# A helical minibinder against FlaF, one variant at a time

Our starting design was a 77-residue minibinder that laid its second and third helices against a largely helical face of the target, the flagellar biosynthesis regulatory protein FlaF from a Rhodospirillaceae bacterium.

The target: MTPVQGYNKANFVTSSERQLEAQALTHVALLMNQALIANDRDALVGMVTLNNRLWLFFYSQIESKQVILPPDVEKNIVNLVAYIMKVAPMAFSGDVNTIRSLVSINHHIAAGLSEGPADDARPSESATLSVGLSA

The starting binder: EDAIEALEKLLDFLDEIENDGDVTAEAIAELFIVLLEIIRKVRRDGDDDEAVKKLAEKARIKLLKLEMKVIEKIREQ

Here is the predicted structure of the unmutated complex.
Amino acid sequence: MTPVQGYNKANFVTSSERQLEAQALTHVALLMNQALIANDRDALVGMVTLNNRLWLFFYSQIESKQVILPPDVEKNIVNLVAYIMKVAPMAFSGDVNTIRSLVSINHHIAAGLSEGPADDARPSESATLSVGLSA
Amino acid sequence: EDAIEALEKLLDFLDEIENDGDVTAEAIAELFIVLLEIIRKVRRDGDDDEAVKKLAEKARIKLLKLEMKVIEKIREQ
């Protein structure tokens, strides 16, 4: 047995898995946005907590090798998790700009997952933010 | 095997929720995570045959329907 063969089979993520990830990200983004529109402090704390749990789940999957991504994509995800954890206190305090940033991050990643296996199809910043807010 | 049983139990649970009509937004997010965990364990174990794929797709669609109901209830409140 060779390590290369084992890695390739174990690392193949199906389109159904990518759709599930995108759906979960979009679901939590909608919940955070609804809580923000309603100006409901308890809902905001709850939905931000839920978002943190989702991103920690994604991070744990990468750390435990349950999911293996191209190195550049992995670094981007790890950097996003670091940002999300760094801004968590401001989000829990109800900072609108921080919560909008979390919503935008979720929509951006969900859009990239929905486009299939194209590793460089992820738009950098402009189009994903507009589409996520418009939906 | 064990994956098929896990997915069938998940589908039974989703059917009960659909019939009762009462589920929280937090529960929906948790259920997406559970389904992802099952699918990834199956794939790593090499048991991802067609029966597992069909059950997982069925569960995903049911979760989408439940999500839409939950979001509709939140918008009505």

Helix 2 made most of the contacts. In its middle, binder F32, I33 and L36 met a hydrophobic patch around target L20, A24, L54 and F57. Farther along, binder R40 and R43 formed salt bridges with target glutamates, while helix 3 lay beside target Q19, Q23 and H27.

Every structure and outcome here was computed, and none was measured. Each variant was made from the current lead, meaning the best binder up to that point, and compared with it.

## The arginines and the rim

The R43P+R60H variant was dropped, with far worse predicted binding. Binder R43 had formed a salt bridge with target E17 and hydrogen bonds to the backbone of target A10 and F12, while binder R60 had bonded to target Q19. The variant could not be placed reliably. Proline cannot supply those bonds and tends to disrupt helices, but the histidine may have contributed too.

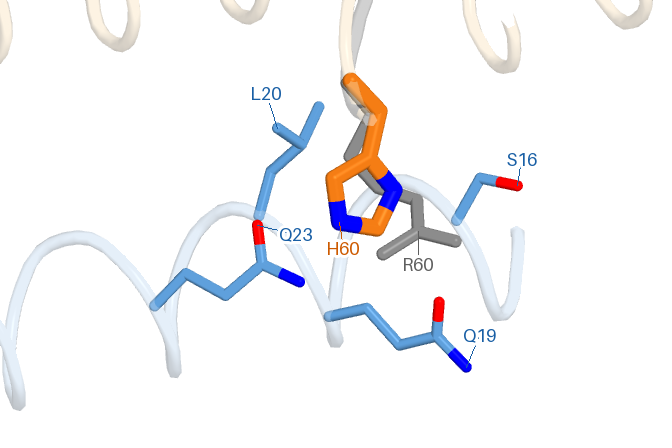
R60H is laid onto the earlier pose, with the old side chain gray, the new one orange, and target S16, Q19, L20 and Q23 blue. Here and below, any dashes link polar atoms that lie close in one sampled model; a bond that most other predictions lack is treated as absent in the text.

A25P+R40Y against the current lead was roughly a tie in predicted binding, so the starting design stayed. Binder P25 kept alanine's contacts with target H27 and L31. Binder Y40 gave up the salt bridges to target E17 and E21, but hydrogen-bonded to E21 and leaned on target F57, Q61 and V67, perhaps offsetting the loss.

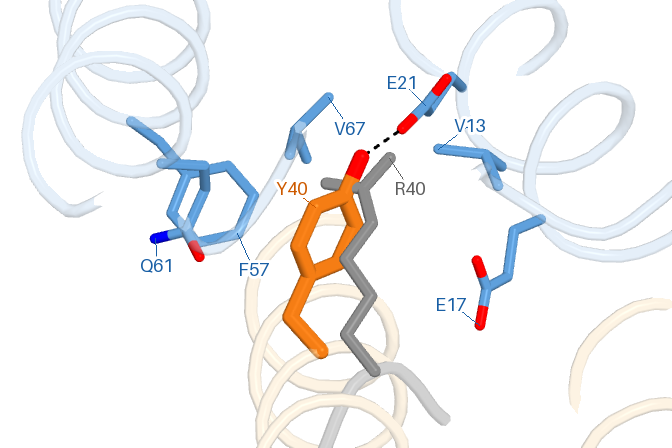
R40Y is shown with target E17, E21, F57, Q61 and V67.

On helix 3, R75W weakened predicted binding. Binder R75 had only grazed target Q34, and the tryptophan variant had no dependable placement. So faint a contact did not explain the loss.

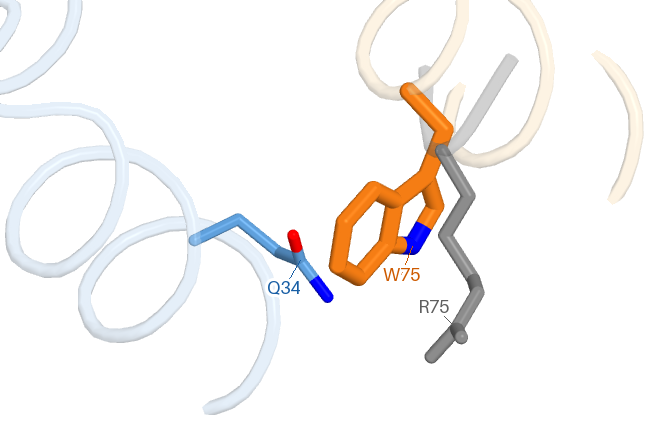
R75W is shown beside target Q34.

Next came R40K+E67Y, a large predicted regression from the current lead. Binder R40 had linked target E17, E21 and Q61, and binder E67 had hydrogen-bonded to target H27. Lysine keeps the charge but lacks arginine's broad hydrogen-bonding head, which may have mattered. With the new arrangement uncertain, neither mutation could be singled out.

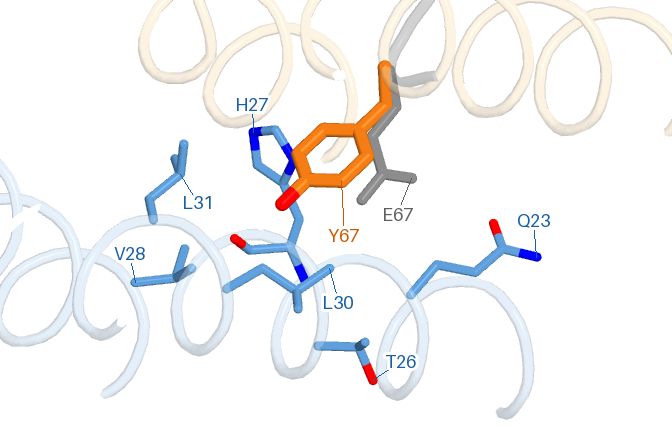
E67Y is laid onto the earlier pose near target Q23, H27, L30 and L31.

## Along helix 2

The A25L variant was set aside, as it was predicted to bind worse. Binder A25 had sat against target L31, its backbone hydrogen-bonded to target H27. Leucine may have been too bulky for so close an approach, though there was no trustworthy model to confirm it.

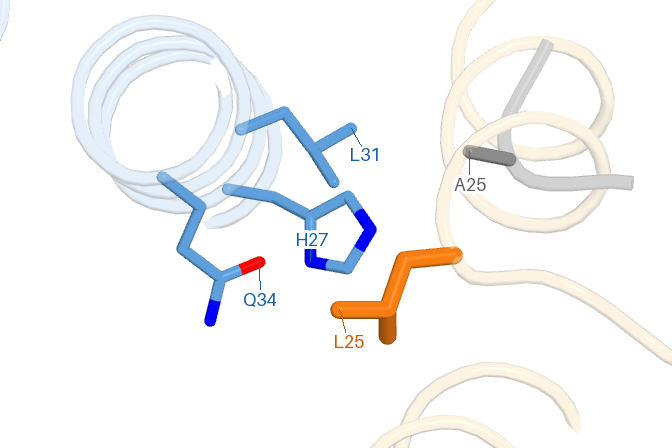
A25L is shown with target H27, L31 and Q34.

Between I39V+R75H and the current lead, predicted binding was about even, and neither mutation was kept. Binder V39 touched target E17 as isoleucine had, and binder H75 brushed target Q34 as lightly as arginine had. Apparently the shorter side chains sufficed for these modest contacts.

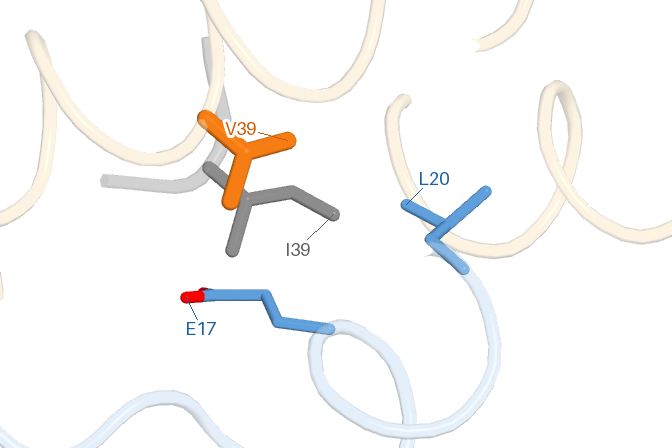
I39V appears beside target E17 and L20.

In the middle of helix 2, I33E sharply weakened predicted binding. Binder I33 had rested on target L54 and F57, and with glutamate no convincing complex emerged. Burying a charge against leucine and phenylalanine means stripping away its water without offering a partner, which was the likely cost.

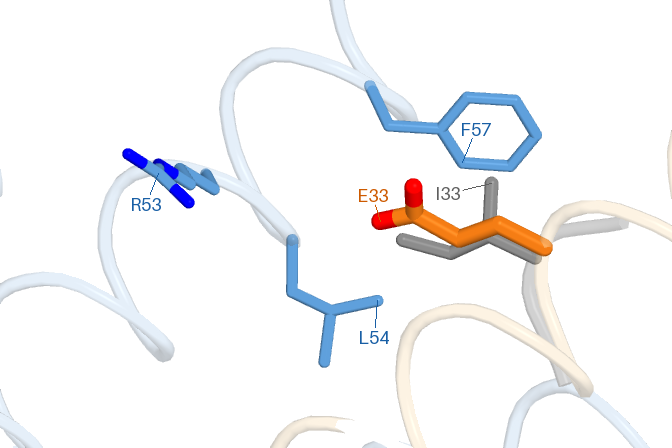
I33E is laid onto the earlier pose beside target R53, L54 and F57.

Then came A25S+E26K, a step back in predicted binding. Binder A25 had touched target L31 and binder E26 had touched target M47; where their replacements sat was unclear. One mutation added a hydroxyl at a hydrophobic contact and the other reversed a charge, so either could have been responsible.

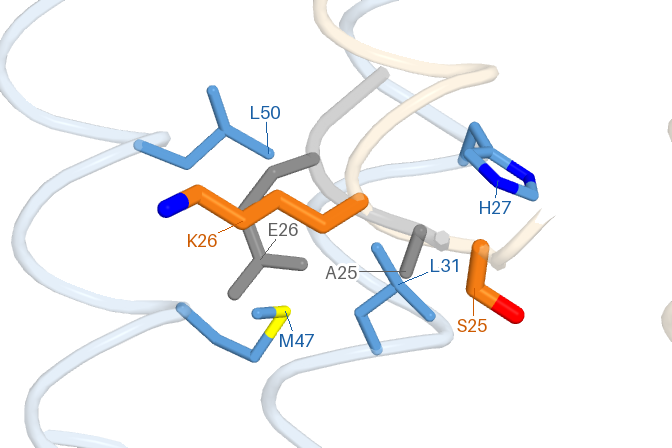
A25S+E26K is shown with target H27, L31, M47 and L50.

The L36Y variant was discarded, its predicted binding far worse. Binder L36 had nestled among target E17, L20, E21 and F57. The variant's placement was unreliable, but a rigid ring tipped with a hydroxyl plausibly needed more room than that site offered.

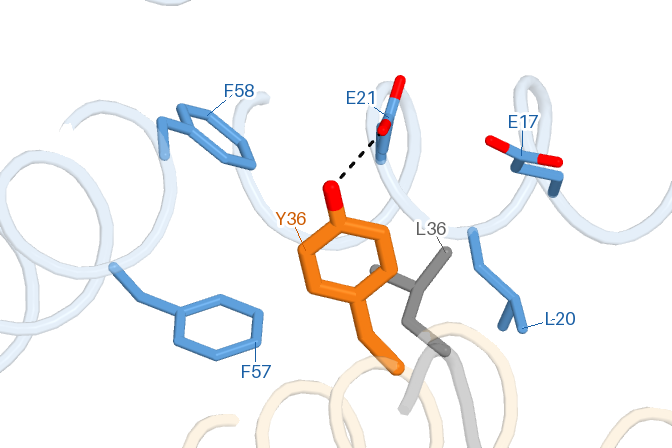
L36Y appears among target E17, L20, E21, F57 and F58.

For I39L+R43E, the predicted advantage went heavily to the current lead. Both original binder residues had contacted target E17, R43 through a salt bridge. The new contacts could not be established. Glutamate at binder position 43 would have set like charges together, a reasonable suspect, although the leucine was never tested alone.

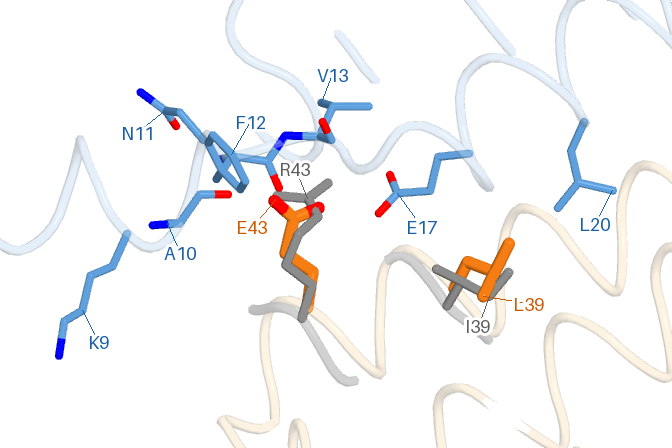
I39L+R43E is laid onto the earlier pose near target A10, F12, V13, E17 and L20.

## The central patch and its neighbours on helix 3

At the centre of the interface, F32L+L36M strengthened predicted binding and became the current lead. Binder L32 kept target Q23 and A24, trading target L20 for H27. Binder M36 kept target L20, E21 and F57 but left E17. Nearby, binder E67 moved its hydrogen bond from target H27 to Q23, and binder R60 gained a backbone hydrogen bond with that glutamine, while binder R40 lost its bond to target Q61. A smaller side chain alongside a more flexible one may have let the helices settle better.

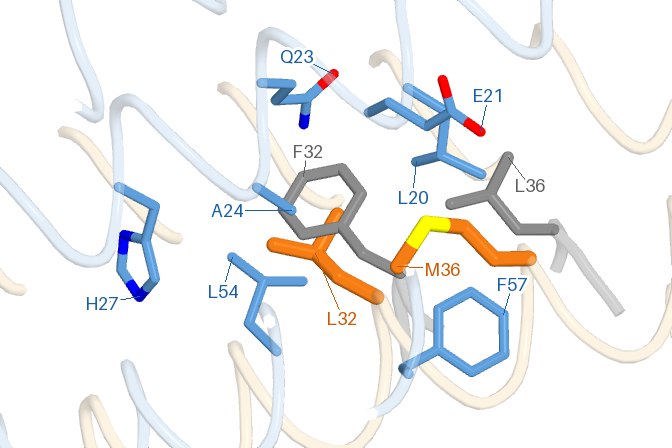
F32L+L36M is shown with target L20, E21, Q23, A24, H27 and F57.

E30D+L64K followed, a large predicted improvement, and both mutations were carried forward. Binder D30 kept the salt bridge to target R53, and binder K64 touched target Q23 as leucine had, so the direct contacts explained little. Elsewhere, binder R40 regained its hydrogen bond to target Q61, binder R43 bonded to the backbone of target Q66, and binder R75 bonded to target Q34, while binder R60 lost its bond to target Q19. That suggested a subtle reseating, which could not be credited to either mutation alone.

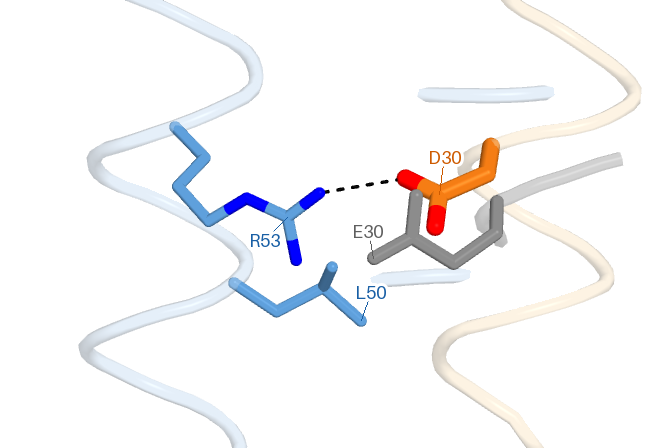
E30D appears beside target L50 and R53.

The R60Q+I71A variant was dropped, with much poorer predicted binding. Binder R60 had lain along target L20 and hydrogen-bonded to target Q23, and binder I71 had covered target L30. Both replacements were shorter and may have fallen out of reach, but the modelled complex was too uncertain to say.

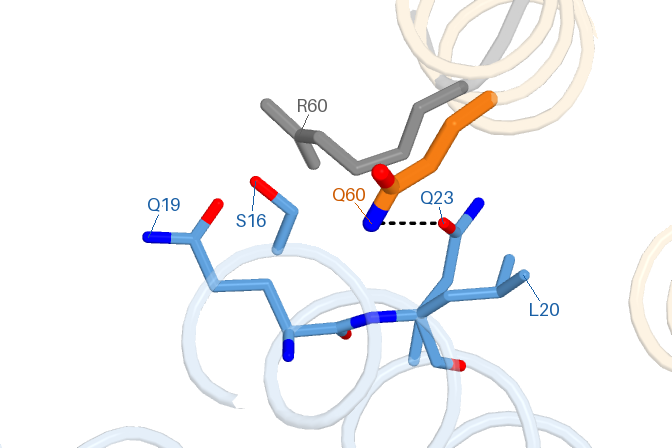
R60Q is shown with target S16, Q19, L20 and Q23.

E67F against the current lead gave a wide predicted advantage to the lead. Binder F67 exchanged glutamate's hydrogen bond to target Q23 for a seat against target H27, L30 and L31. Meanwhile, target H27 lost its backbone bond with binder A25 and its contact with binder I28, and binder E26 left target L50. The ring's new contacts seemed to come at the expense of helix 2.

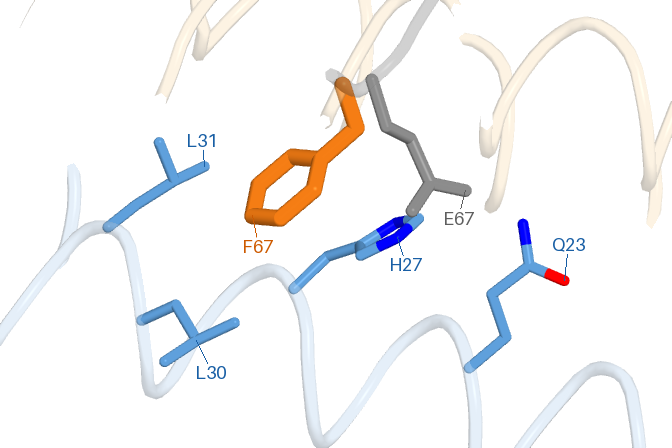
E67F is shown with target Q23, H27, L30 and L31.

Back on helix 2, I33M strengthened predicted binding and joined the current lead. Binder M33 met target L54 and F57 just as isoleucine had, and binder R40 added close contact with target E21. Unlike the glutamate we saw earlier, methionine kept this site hydrophobic, and its unbranched chain may have followed the surface more closely.

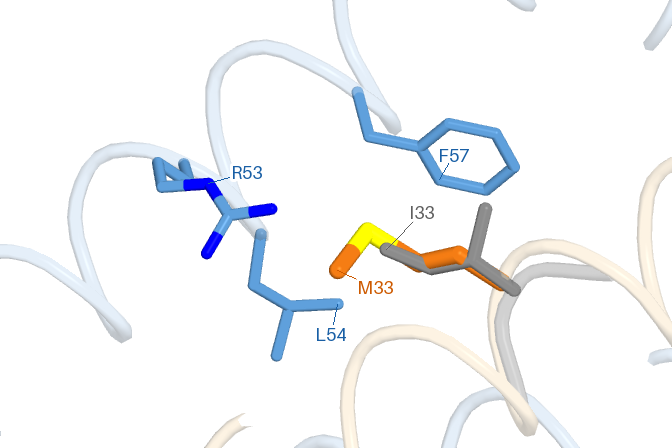
I33M appears beside target R53, L54 and F57.

Next was the reversion L32F, a large predicted regression. Binder F32 recovered its contact with target L20, and hydrogen bonds returned from binder R43 to the target F12 backbone and from binder R60 to target Q19. However, target Q23 lost its bond to binder E67 and its backbone bond with binder R60. This isolated position 32: in this background leucine was favoured, perhaps because the larger ring disturbed the seating around target Q23.

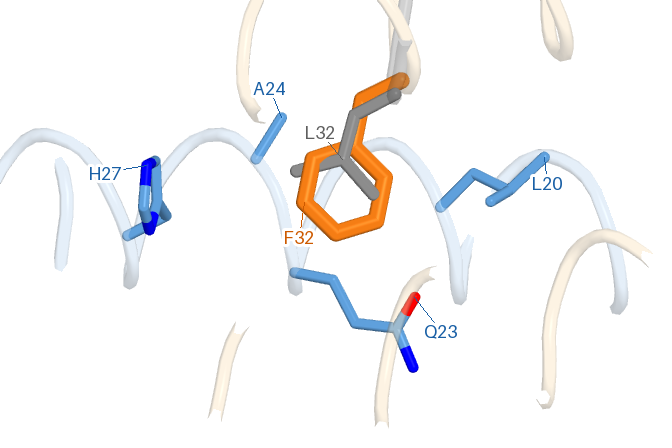
L32F is shown with target L20, Q23, A24 and H27.

## The ends of the interface

The R44I variant was rejected, with far weaker predicted binding. Binder R44 had hydrogen-bonded to Q66 in a target loop. Isoleucine found no lasting contact, and the binder shifted position. A long polar side chain may have helped hold this end in register.

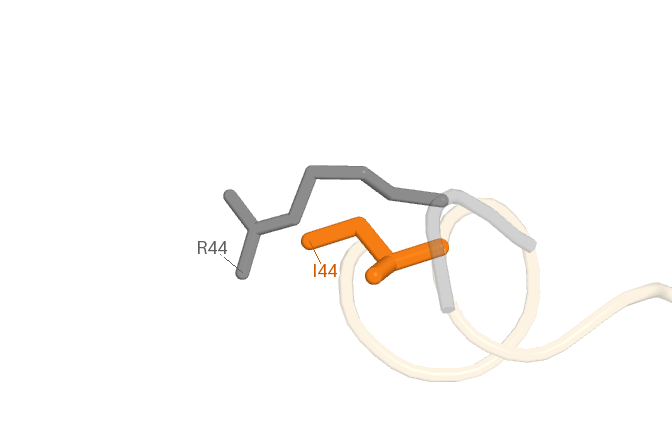
R44I is shown with the old binder laid onto the new pose and no target residue near enough to draw.

When E67F was tried on the lead that now carried M33, the predicted advantage went to the variant, and it was kept. Binder F67 again gave up the bond to target Q23 and met target H27, L30 and L31. Binder A25 and I28 again lost their hold on target H27, and binder K64 left target Q23, but this time binder E26 stayed against target L50. The backgrounds differed only by I33M, so methionine may have helped helix 2 accommodate the ring, though the contacts did not fully explain the reversal.

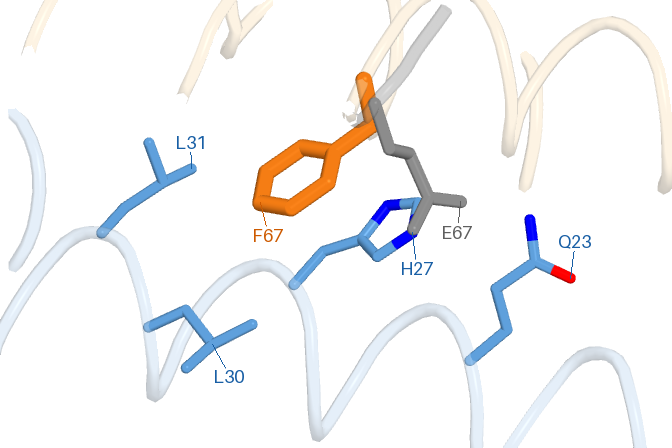
E67F appears among target Q23, H27, L30 and L31.

At the rim, A25L+I74A greatly weakened predicted binding. Binder A25 had touched target L31 and binder I74 had touched target Q34, and the variant yielded no reliable arrangement. A25L had already fared poorly alone in the starting design, and trimming the isoleucine may have removed further support.

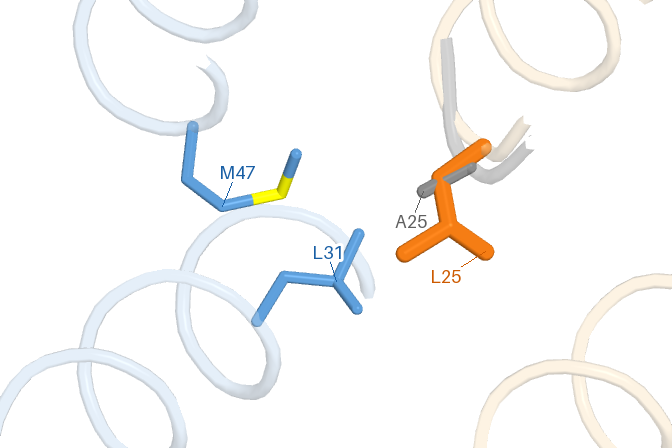
A25L is shown with target L31 and M47.

## The whole interface

The best design overall carried E30D+F32L+I33M+L36M+L64K+E67F. Its interface was modelled with confidence, and it was predicted to bind far better than the start.

Its sequence: EDAIEALEKLLDFLDEIENDGDVTAEAIADLLMVLMEIIRKVRRDGDDDEAVKKLAEKARIKLKKLFMKVIEKIREQ

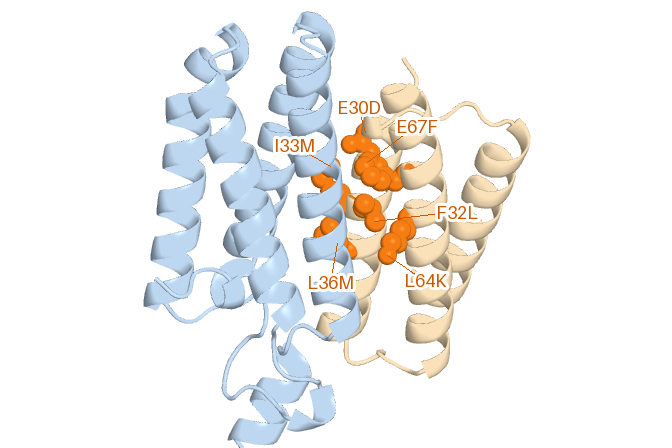
The final complex has the target in pale blue and the binder in pale orange, with side chains that differ from the start as orange spheres.

So what did this target want? At the centre, the predictions favoured hydrophobic, non-aromatic binder residues: L32 against target Q23 and A24, M33 against target L54 and F57, and M36 among target L20, E21, F57 and F58. An aromatic ring suited binder position 67, beside target H27, L30 and L31, but only once binder M33 was present.

Around that centre, they favoured complementary charges, with binder R40 facing target E17 and E21, binder R43 facing target E17, and binder D30, which arrived together with K64, facing target R53. Tyrosine was tolerated at binder position 40 in a paired change. The best design also kept binder R60 along target Q23, a compact residue at binder position 25, and binder I71 and I74 against target L30 and Q34, respectively.

In the binder, the predictions argued against glutamate at 33, tyrosine at 36, a return to phenylalanine at 32, leucine at 25 and tryptophan at 75. They also disfavoured isoleucine at 44, even though binder R44 was not among the final contacts. Replacing binder R43 or R60 looked risky as well, although each was only ever changed alongside another residue.